Engineer: The target is a HEPN domain-containing protein from Nitrospirota: MTDEAIPKEIARALEVLGLTLPVTTEDLERAKRVQLYTWNPARYANLTNNPKKYMEAYKKAEEMTSLVEASYALLCAVLVPDDTPDNSSPL

The starting binder is a nanobody, numbered sequentially along its chain: EVQLVESGGGLVQPGRSLTLSCAASGFDIDKNAMGWYRQAPGKQRELVAAIAEPLTLLADSVKGRFTISRDNAKNSIYLQMNSLRPEDTALYYCAAYDIDRPRRYWGQGTQVTVSS

Modelled complex:
Amino acid sequence: MTDEAIPKEIARALEVLGLTLPVTTEDLERAKRVQLYTWNPARYANLTNNPKKYMEAYKKAEEMTSLVEASYALLCAVLVPDDTPDNSSPL
Amino acid sequence: EVQLVESGGGLVQPGRSLTLSCAASGFDIDKNAMGWYRQAPGKQRELVAAIAEPLTLLADSVKGRFTISRDNAKNSIYLQMNSLRPEDTALYYCAAYDIDRPRRYWGQGTQVTVSS
């Protein structure tokens, strides 16, 4: 399999979660938890006394948290095999 | 009970447009992912588009021609299909993935036929 065949949106979502193919459901769940911790806005509370720098960091953390959640949902929907016969039927 | 009901399919000439709709019930689409798949006769079912707001994905074969969107108030997703080609002829399925109970749901499908 080649990385060149991966849609850009899937590649970006994997990058947000820090993953490479192949992935399992457990990989996705673990990566989501790790990234939500990494981008937890509370972790930036003591970064600086500079209000502009603090607000920029907090805003980035909120953006990344939303992106992590959306990336997880997209990858679950597209990559996780459905173990029902209909999902695999056209193969 | 989760239900996905597709509508908007039909017979159209090449170059025309169609909008497919998928209304979900028993399932809140807000935090979940949804998508459109299609299956042509003799071919495997393939992903056409997916949405997990704000992220969207379009298959390469439809980029620039199709757009996926979501309306949370109507609990629905849409597939805008422009510049339709005979190769787009297929049965189009709405799909939803419930992230809380990892499971995919399928609609019954709506037929799109692009022919002169």
């Amino acid at each position: 399999m080649t990385d060149e065949a991966i849609p850009k949106e899937i590649a970006r979502a994997l990058e947000v979660l820090g993953l490479t193919l192949p992935v399992t459901t457990e990989d996705l769940e673990r990566a989501k938890r790790v990234q939500l911790y990494t981008w937890n806005p509370a972790r930036y509370a003591n970064l600086t006394n500079n209000p502009k720098k603090y607000m920029e960091a907090y805003k980035k953390a909120e953006e990344m948290t939303s992106l992590v959640e959306a990336s997880y949902a997209l990858l679950c929907a597209v990559l996780v095999p459905d173990d029902t016969p209909d999902n695999s039927s056209p193969l | 009970e989760v239900q996905l009901v597709e509508s908007g399919g039909g017979l159209v000439q090449p170059g025309r447009s169609l909008t497919l709709s998928c209304a979900a019930s028993g399932f809140d689409i807000d935090k979940n992912a949804m998508g459109w798949y299609r299956q042509a006769p003799g071919k495997q079912r393939e992903l056409v588009a997916a949405i997990a707001e704000p992220l969207t994905l379009l298959a390469d074969s439809v980029k620039g021609r199709f757009t996926i969107s979501r309306d949370n108030a109507k609990n629905s997703i849409y597939l805008q299909m422009n510049s339709l080609r005979p190769e787009d002829t297929a049965l189009y399925y709405c799909a939803a993935y419930d992230i809380d109970r990892p499971r995919r749901y399928w609609g019954q499908g709506t037929q799109v036929t692009v022919s002169s």

Analyst: Every structure and binding outcome here is computed rather than measured.

Engineer: Does combining K31Y, A33W and L55T make this binder stickier to the target?

Analyst: No, it is predicted to be far less sticky. In the parent, binder K31 grazes target A73, binder A33 rests against it, and binder L55 covers target L67, A70, S71 and L74. The mutant has no reliable placement. Tryptophan may crowd the helix while threonine covers less of it, but the effects can't be separated.

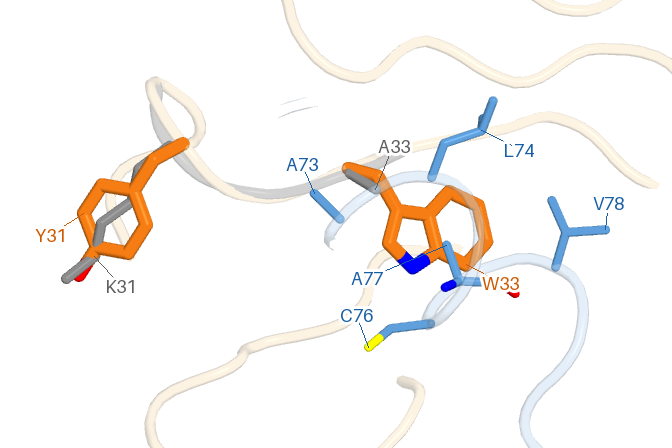
Binder A33W and K31Y overlaid on the parent's pose near target A73 and A77, with old side chains gray, new ones orange and target residues blue. The close-ups each come from a single predicted structure, whose polar contacts are dashed; the text goes by what most predictions agree on, which may be fewer bonds.

Engineer: Does L55T with Y97M reduce the binder's affinity?

Analyst: Yes, predicted affinity falls steeply. Binder L55 lies across target L67 through L74, and binder Y97 against target C76 and A77. No dependable complex emerges, perhaps because a short polar threonine and a flexible methionine disturb two hydrophobic contacts at once.

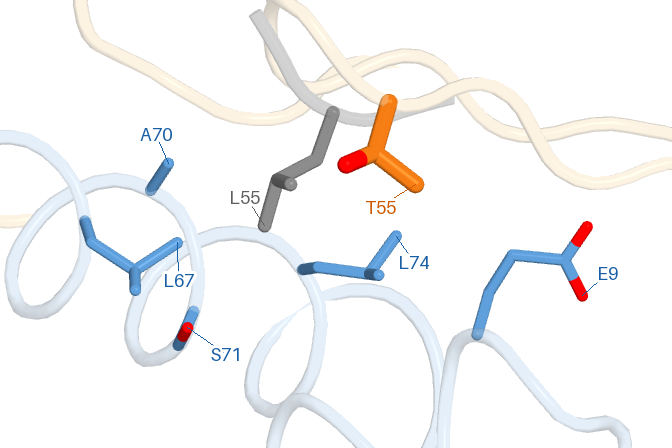
Binder L55T beside target L67, A70, S71 and L74.

Engineer: Does the mutant with E53R and I99V lose or gain affinity relative to the parent?

Analyst: Neither, by prediction, so the parent stays. Binder residue 53 only skims target A70 with either charge, and valine keeps isoleucine's contacts with target Y72 and A73. Binder Y37 gains a hydrogen bond to the target A77 backbone, possibly offsetting binder L55 leaving target L67 and binder R104 losing its salt bridge to target D82.

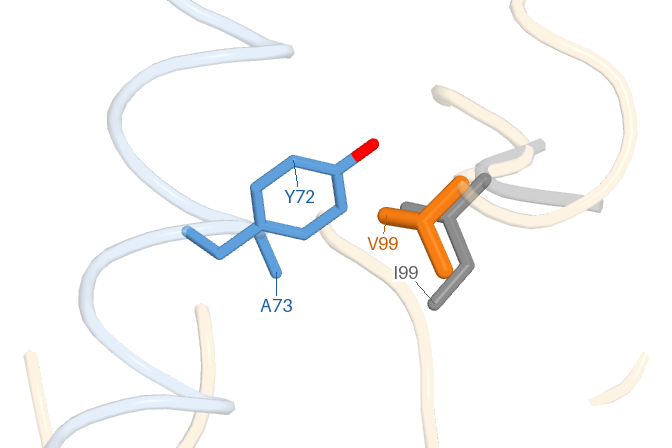
Binder I99V beside target Y72 and A73.

Engineer: Does Y97W with D98I strengthen binding?

Analyst: No, modelled binding gets much weaker, with no trustworthy arrangement. Binder Y97 sits against target C76 and A77, where tryptophan may be too broad. Binder D98 has no lasting target contact, so any effect there might come through the shape of CDR3.

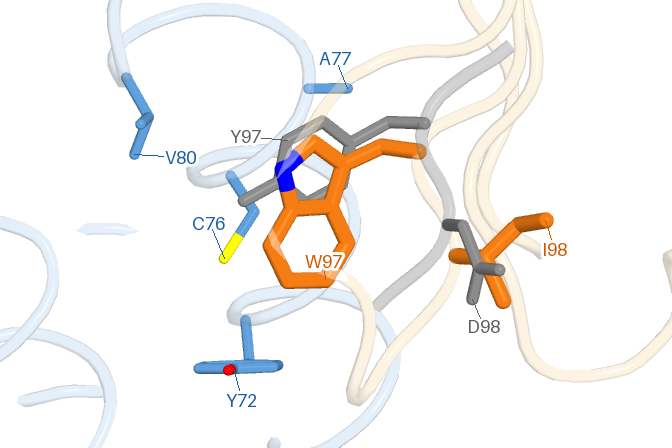
Binder Y97W and D98I near target Y72, C76, A77 and V80.

Engineer: What's the effect of I99T with R104E on binding?

Analyst: Negative, and strongly so in the prediction. Binder I99 leans on target Y72 and A73. Binder R104 hydrogen-bonds to the backbone of target C76, A77 and V80 and pairs with target D82. The mutant's position is uncertain, but glutamate cannot donate those bonds and would be expected to repel the aspartate.

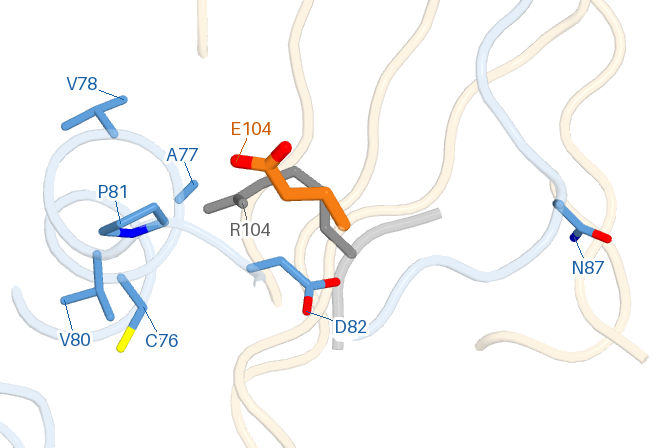
Binder R104E near target C76, A77, V80 and D82.

Engineer: Do A50W, I99Y and R104Y make the binder stickier?

Analyst: No, it is computed to be far less sticky and finds no clear pose. Binder A50 lightly touches target L74 and V78, so there may be little room for tryptophan. The tyrosines also replace binder I99's compact contact with target Y72 and A73, and binder R104's charge and backbone bonds.

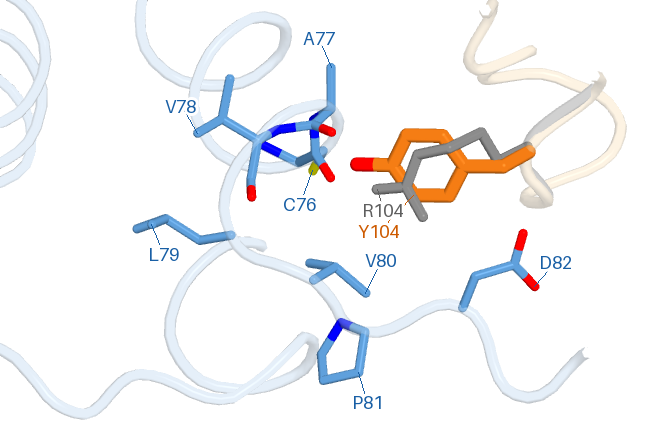
Binder R104Y overlaid on the parent's pose near target C76, A77, V80 and D82.

Engineer: Does L57T with Y97W reduce affinity?

Analyst: Yes, predicted affinity drops sharply, leaving the new contacts unknown. Binder L57 meets target E9, I10 and V78, and threonine offers less hydrophobic reach. Tryptophan again replaces the tyrosine facing target C76 and A77, which makes it suspect, though neither mutant isolates it.

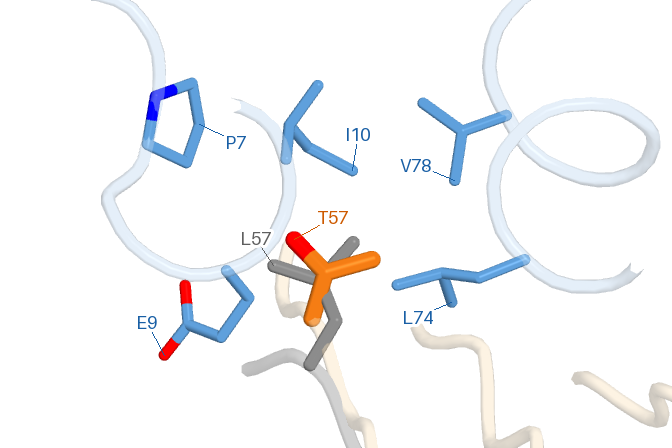
Binder L57T near target E9, I10 and V78.

Engineer: With Y97F and R104N, does the binder lose or gain affinity?

Analyst: It loses a great deal of predicted affinity and has no settled placement. Phenylalanine preserves the ring that meets target C76 and A77, whereas asparagine lacks arginine's reach and its charge for target D82. That suggests R104N, although the missing tyrosine hydroxyl could matter too.

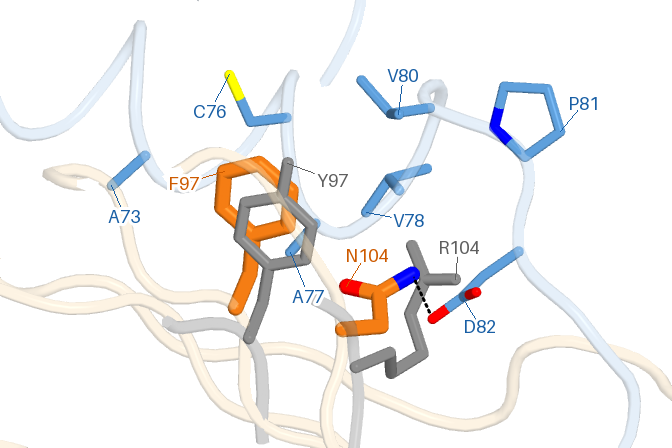
Binder R104N and Y97F near target C76, A77, V80 and D82.

Engineer: Do A33L, A52V and E53V strengthen binding?

Analyst: No, computed binding gets far weaker. Binder A33 and A52 both sit against target A73, with the latter also meeting target L74, while binder E53 just brushes target A70. No convincing complex forms. I infer that larger side chains may hold the nanobody off the helix.

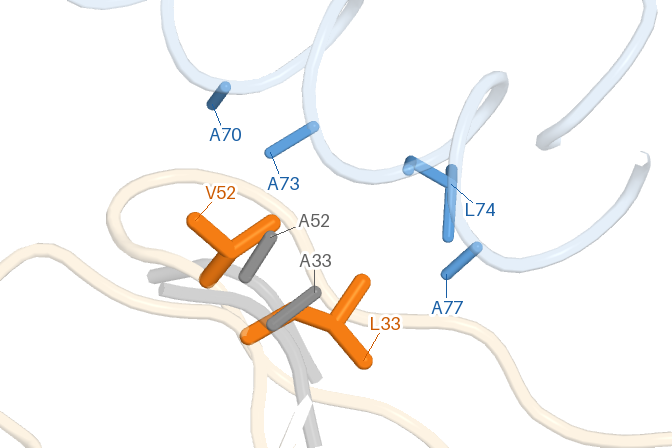
Binder A33L and A52V near target A70, A73, L74 and A77.

Engineer: How does P54F with L57F affect binding?

Analyst: Positively, as predicted, and this mutant becomes the parent. Binder P54 hardly reaches target A70, but phenylalanine spreads over target S66, L67 and A70. Binder F57 adds target P7 to leucine's contacts, and binder Y37 bonds to the target A77 backbone. These gains plausibly outweigh two costs: binder R104 loses its salt bridge, and binder E53, now against target A70, approaches the like-charged target E69.

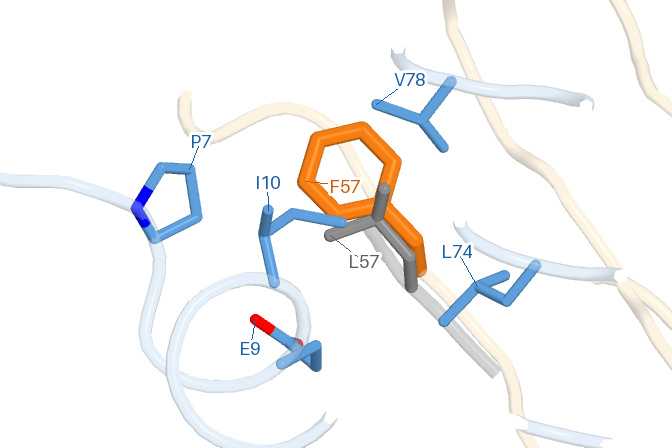
Binder L57F near target P7, E9, I10 and V78.

Engineer: Does K31G with P102S make this parent stickier?

Analyst: No, it is predicted to be about equally sticky, so neither is kept here. Binder K31 and P102 give up only glancing contacts with target A73 and E29, respectively, which probably contribute little. Binder E53 also loses its close approach to target E69, without evident benefit.

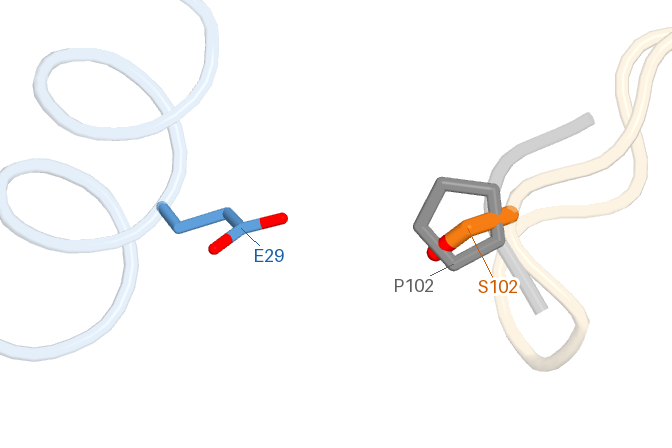
Binder P102S with target E29.

Engineer: Do A33G, E53S and P102S reduce affinity?

Analyst: No, predicted affinity increases, and all three carry forward. Binder S53 keeps the contact with target A70 without placing a negative charge beside target E69. Glycine loosens binder residue 33's contact with target A73 and just reaches target A77, while binder S102 has no steady partner. Charge relief may help, but the previous mutant eases that repulsion without a gain, so extra room at binder position 33 could also matter.

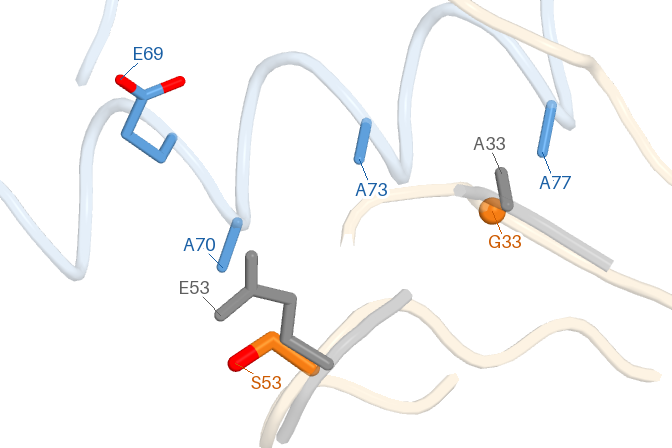
Binder E53S and A33G near target E69, A70, A73 and A77.

Engineer: Does the mutant with I51T and R104Q lose or gain affinity against this parent?

Analyst: It loses affinity in the prediction. Binder residue 51 only grazes target L74 either way. Binder R104's hydrogen bonds to the backbone of target C76, A77 and V80 give way to faint glutamine contacts. This parent already lacks the salt bridge, so those backbone bonds appear valuable in themselves.

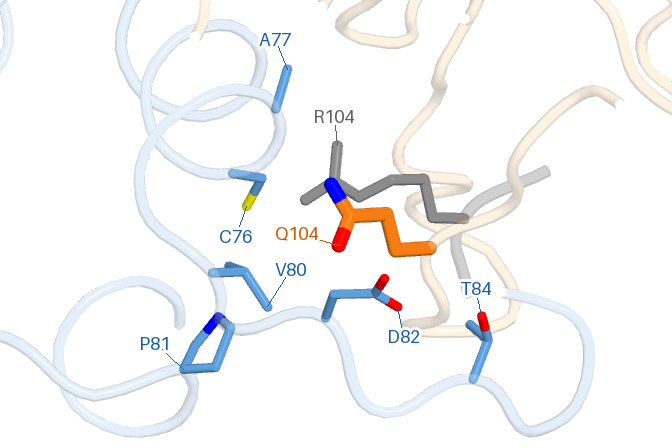
Binder R104Q near target C76, A77, V80 and D82.

Engineer: Does K31G with F57L strengthen binding?

Analyst: Yes, it strengthens modelled binding, giving a new parent. The local contacts don't explain it: binder residue 31 still skims target A73, and leucine meets target P7, E9 and I10 as phenylalanine does. Elsewhere, binder Y97 gains contact with target A77 and binder R104 regains its salt bridge to target D82, while binder K63 loses its own to target E9. A small shift in seating may be responsible.

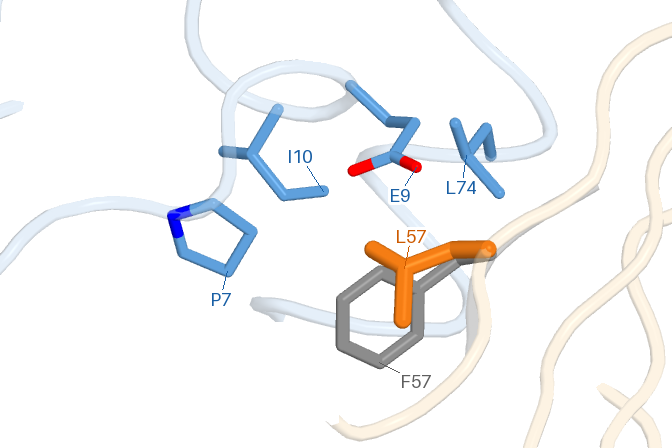
Binder F57L near target P7, E9, I10 and L74.

Engineer: What's the effect of L57I with I99V?

Analyst: Negative, by prediction, so the parent stays. Binder I57 keeps leucine's partners, but the shorter binder V99 loses target A73 and holds only target Y72. Binder S102 gains a hydrogen bond to target E29, and binder R104 presses against target D82, apparently without compensating. Either the lost packing or isoleucine's different branching could be the cause.

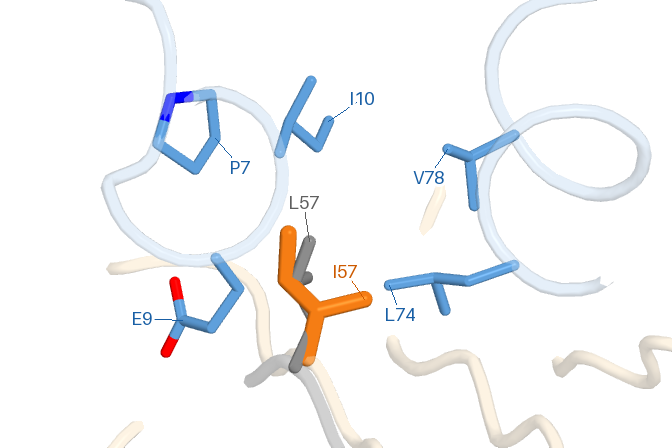
Binder L57I near target P7, E9 and I10.

Engineer: Does L57N with I99V make the binder stickier?

Analyst: No, it is expected to be less sticky. Binder N57 keeps target I10 but loses target P7 and E9, although binder K63 recovers its salt bridge to target E9. Here binder V99 retains both target Y72 and A73, so the polar asparagine is the likelier cause.

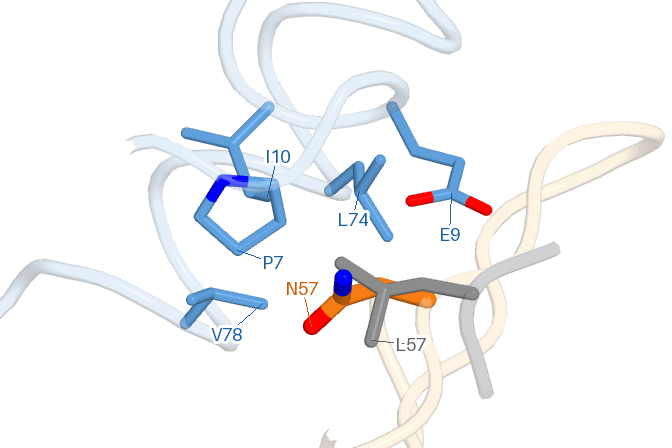
Binder L57N near target P7, E9 and I10.

Engineer: Does N32R with G33R reduce affinity?

Analyst: Yes, computed affinity decreases greatly, and the binder cannot be placed reliably. In the parent, binder N32 and G33 lightly touch target A73, and the glycine also brushes target A77. Long, charged arginines probably fit poorly against these small nonpolar residues.

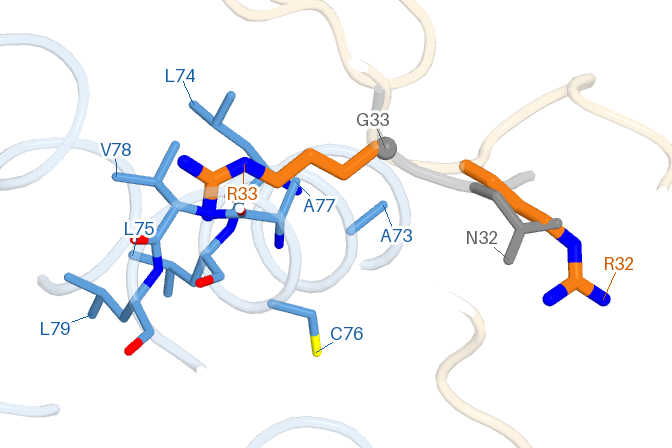
Binder G33R and N32R overlaid on the parent's pose near target A73 through L79.

Engineer: Which design comes out best overall?

Analyst: The one carrying K31G, A33G, E53S, P54F and P102S, with binder position 57 back at leucine. Its predicted binding is far better than the starting design's, and its interface is modelled with confidence.

Its sequence is: EVQLVESGGGLVQPGRSLTLSCAASGFDIDGNGMGWYRQAPGKQRELVAAIASFLTLLADSVKGRFTISRDNAKNSIYLQMNSLRPEDTALYYCAAYDIDRSRRYWGQGTQVTVSS

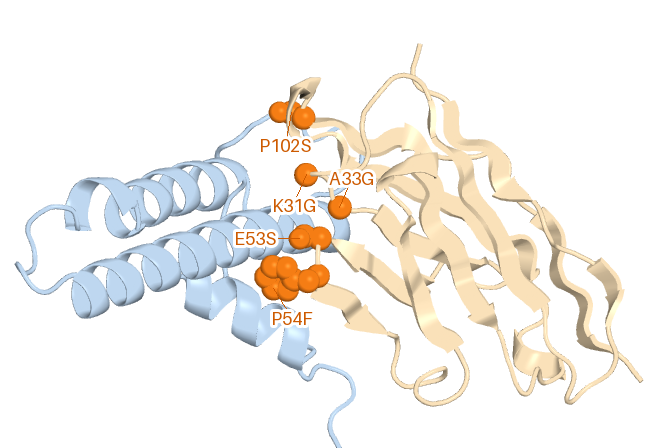
The whole final complex, with the target pale blue, the binder pale orange and side chains that differ from the start as orange spheres.

Engineer: What does this target want from a binder?

Analyst: The predictions favor hydrophobic cover along the target helix from S66 to V78. Binder F54 and L55 take one end, A52 and I99 the middle, and Y97 and L47 the other end. Leucine at binder position 57 suits target P7, E9 and I10. They also favor arginine at binder position 104, bonding to the target backbone where the helix ends and pairing with target D82. Binder Y37 and W106 add hydrogen bonds to target A77 and D82, respectively.

Facing the target's alanines, the predictions favor small side chains: glycine or alanine at binder position 33, alanine at 50 and 52, and an uncharged serine at 53. They argue against bulk at binder positions 33, 50 and 52, polar residues at 55 and 57, and replacing Y97 or R104. Because every mutant combines mutations, each single-position preference remains an inference.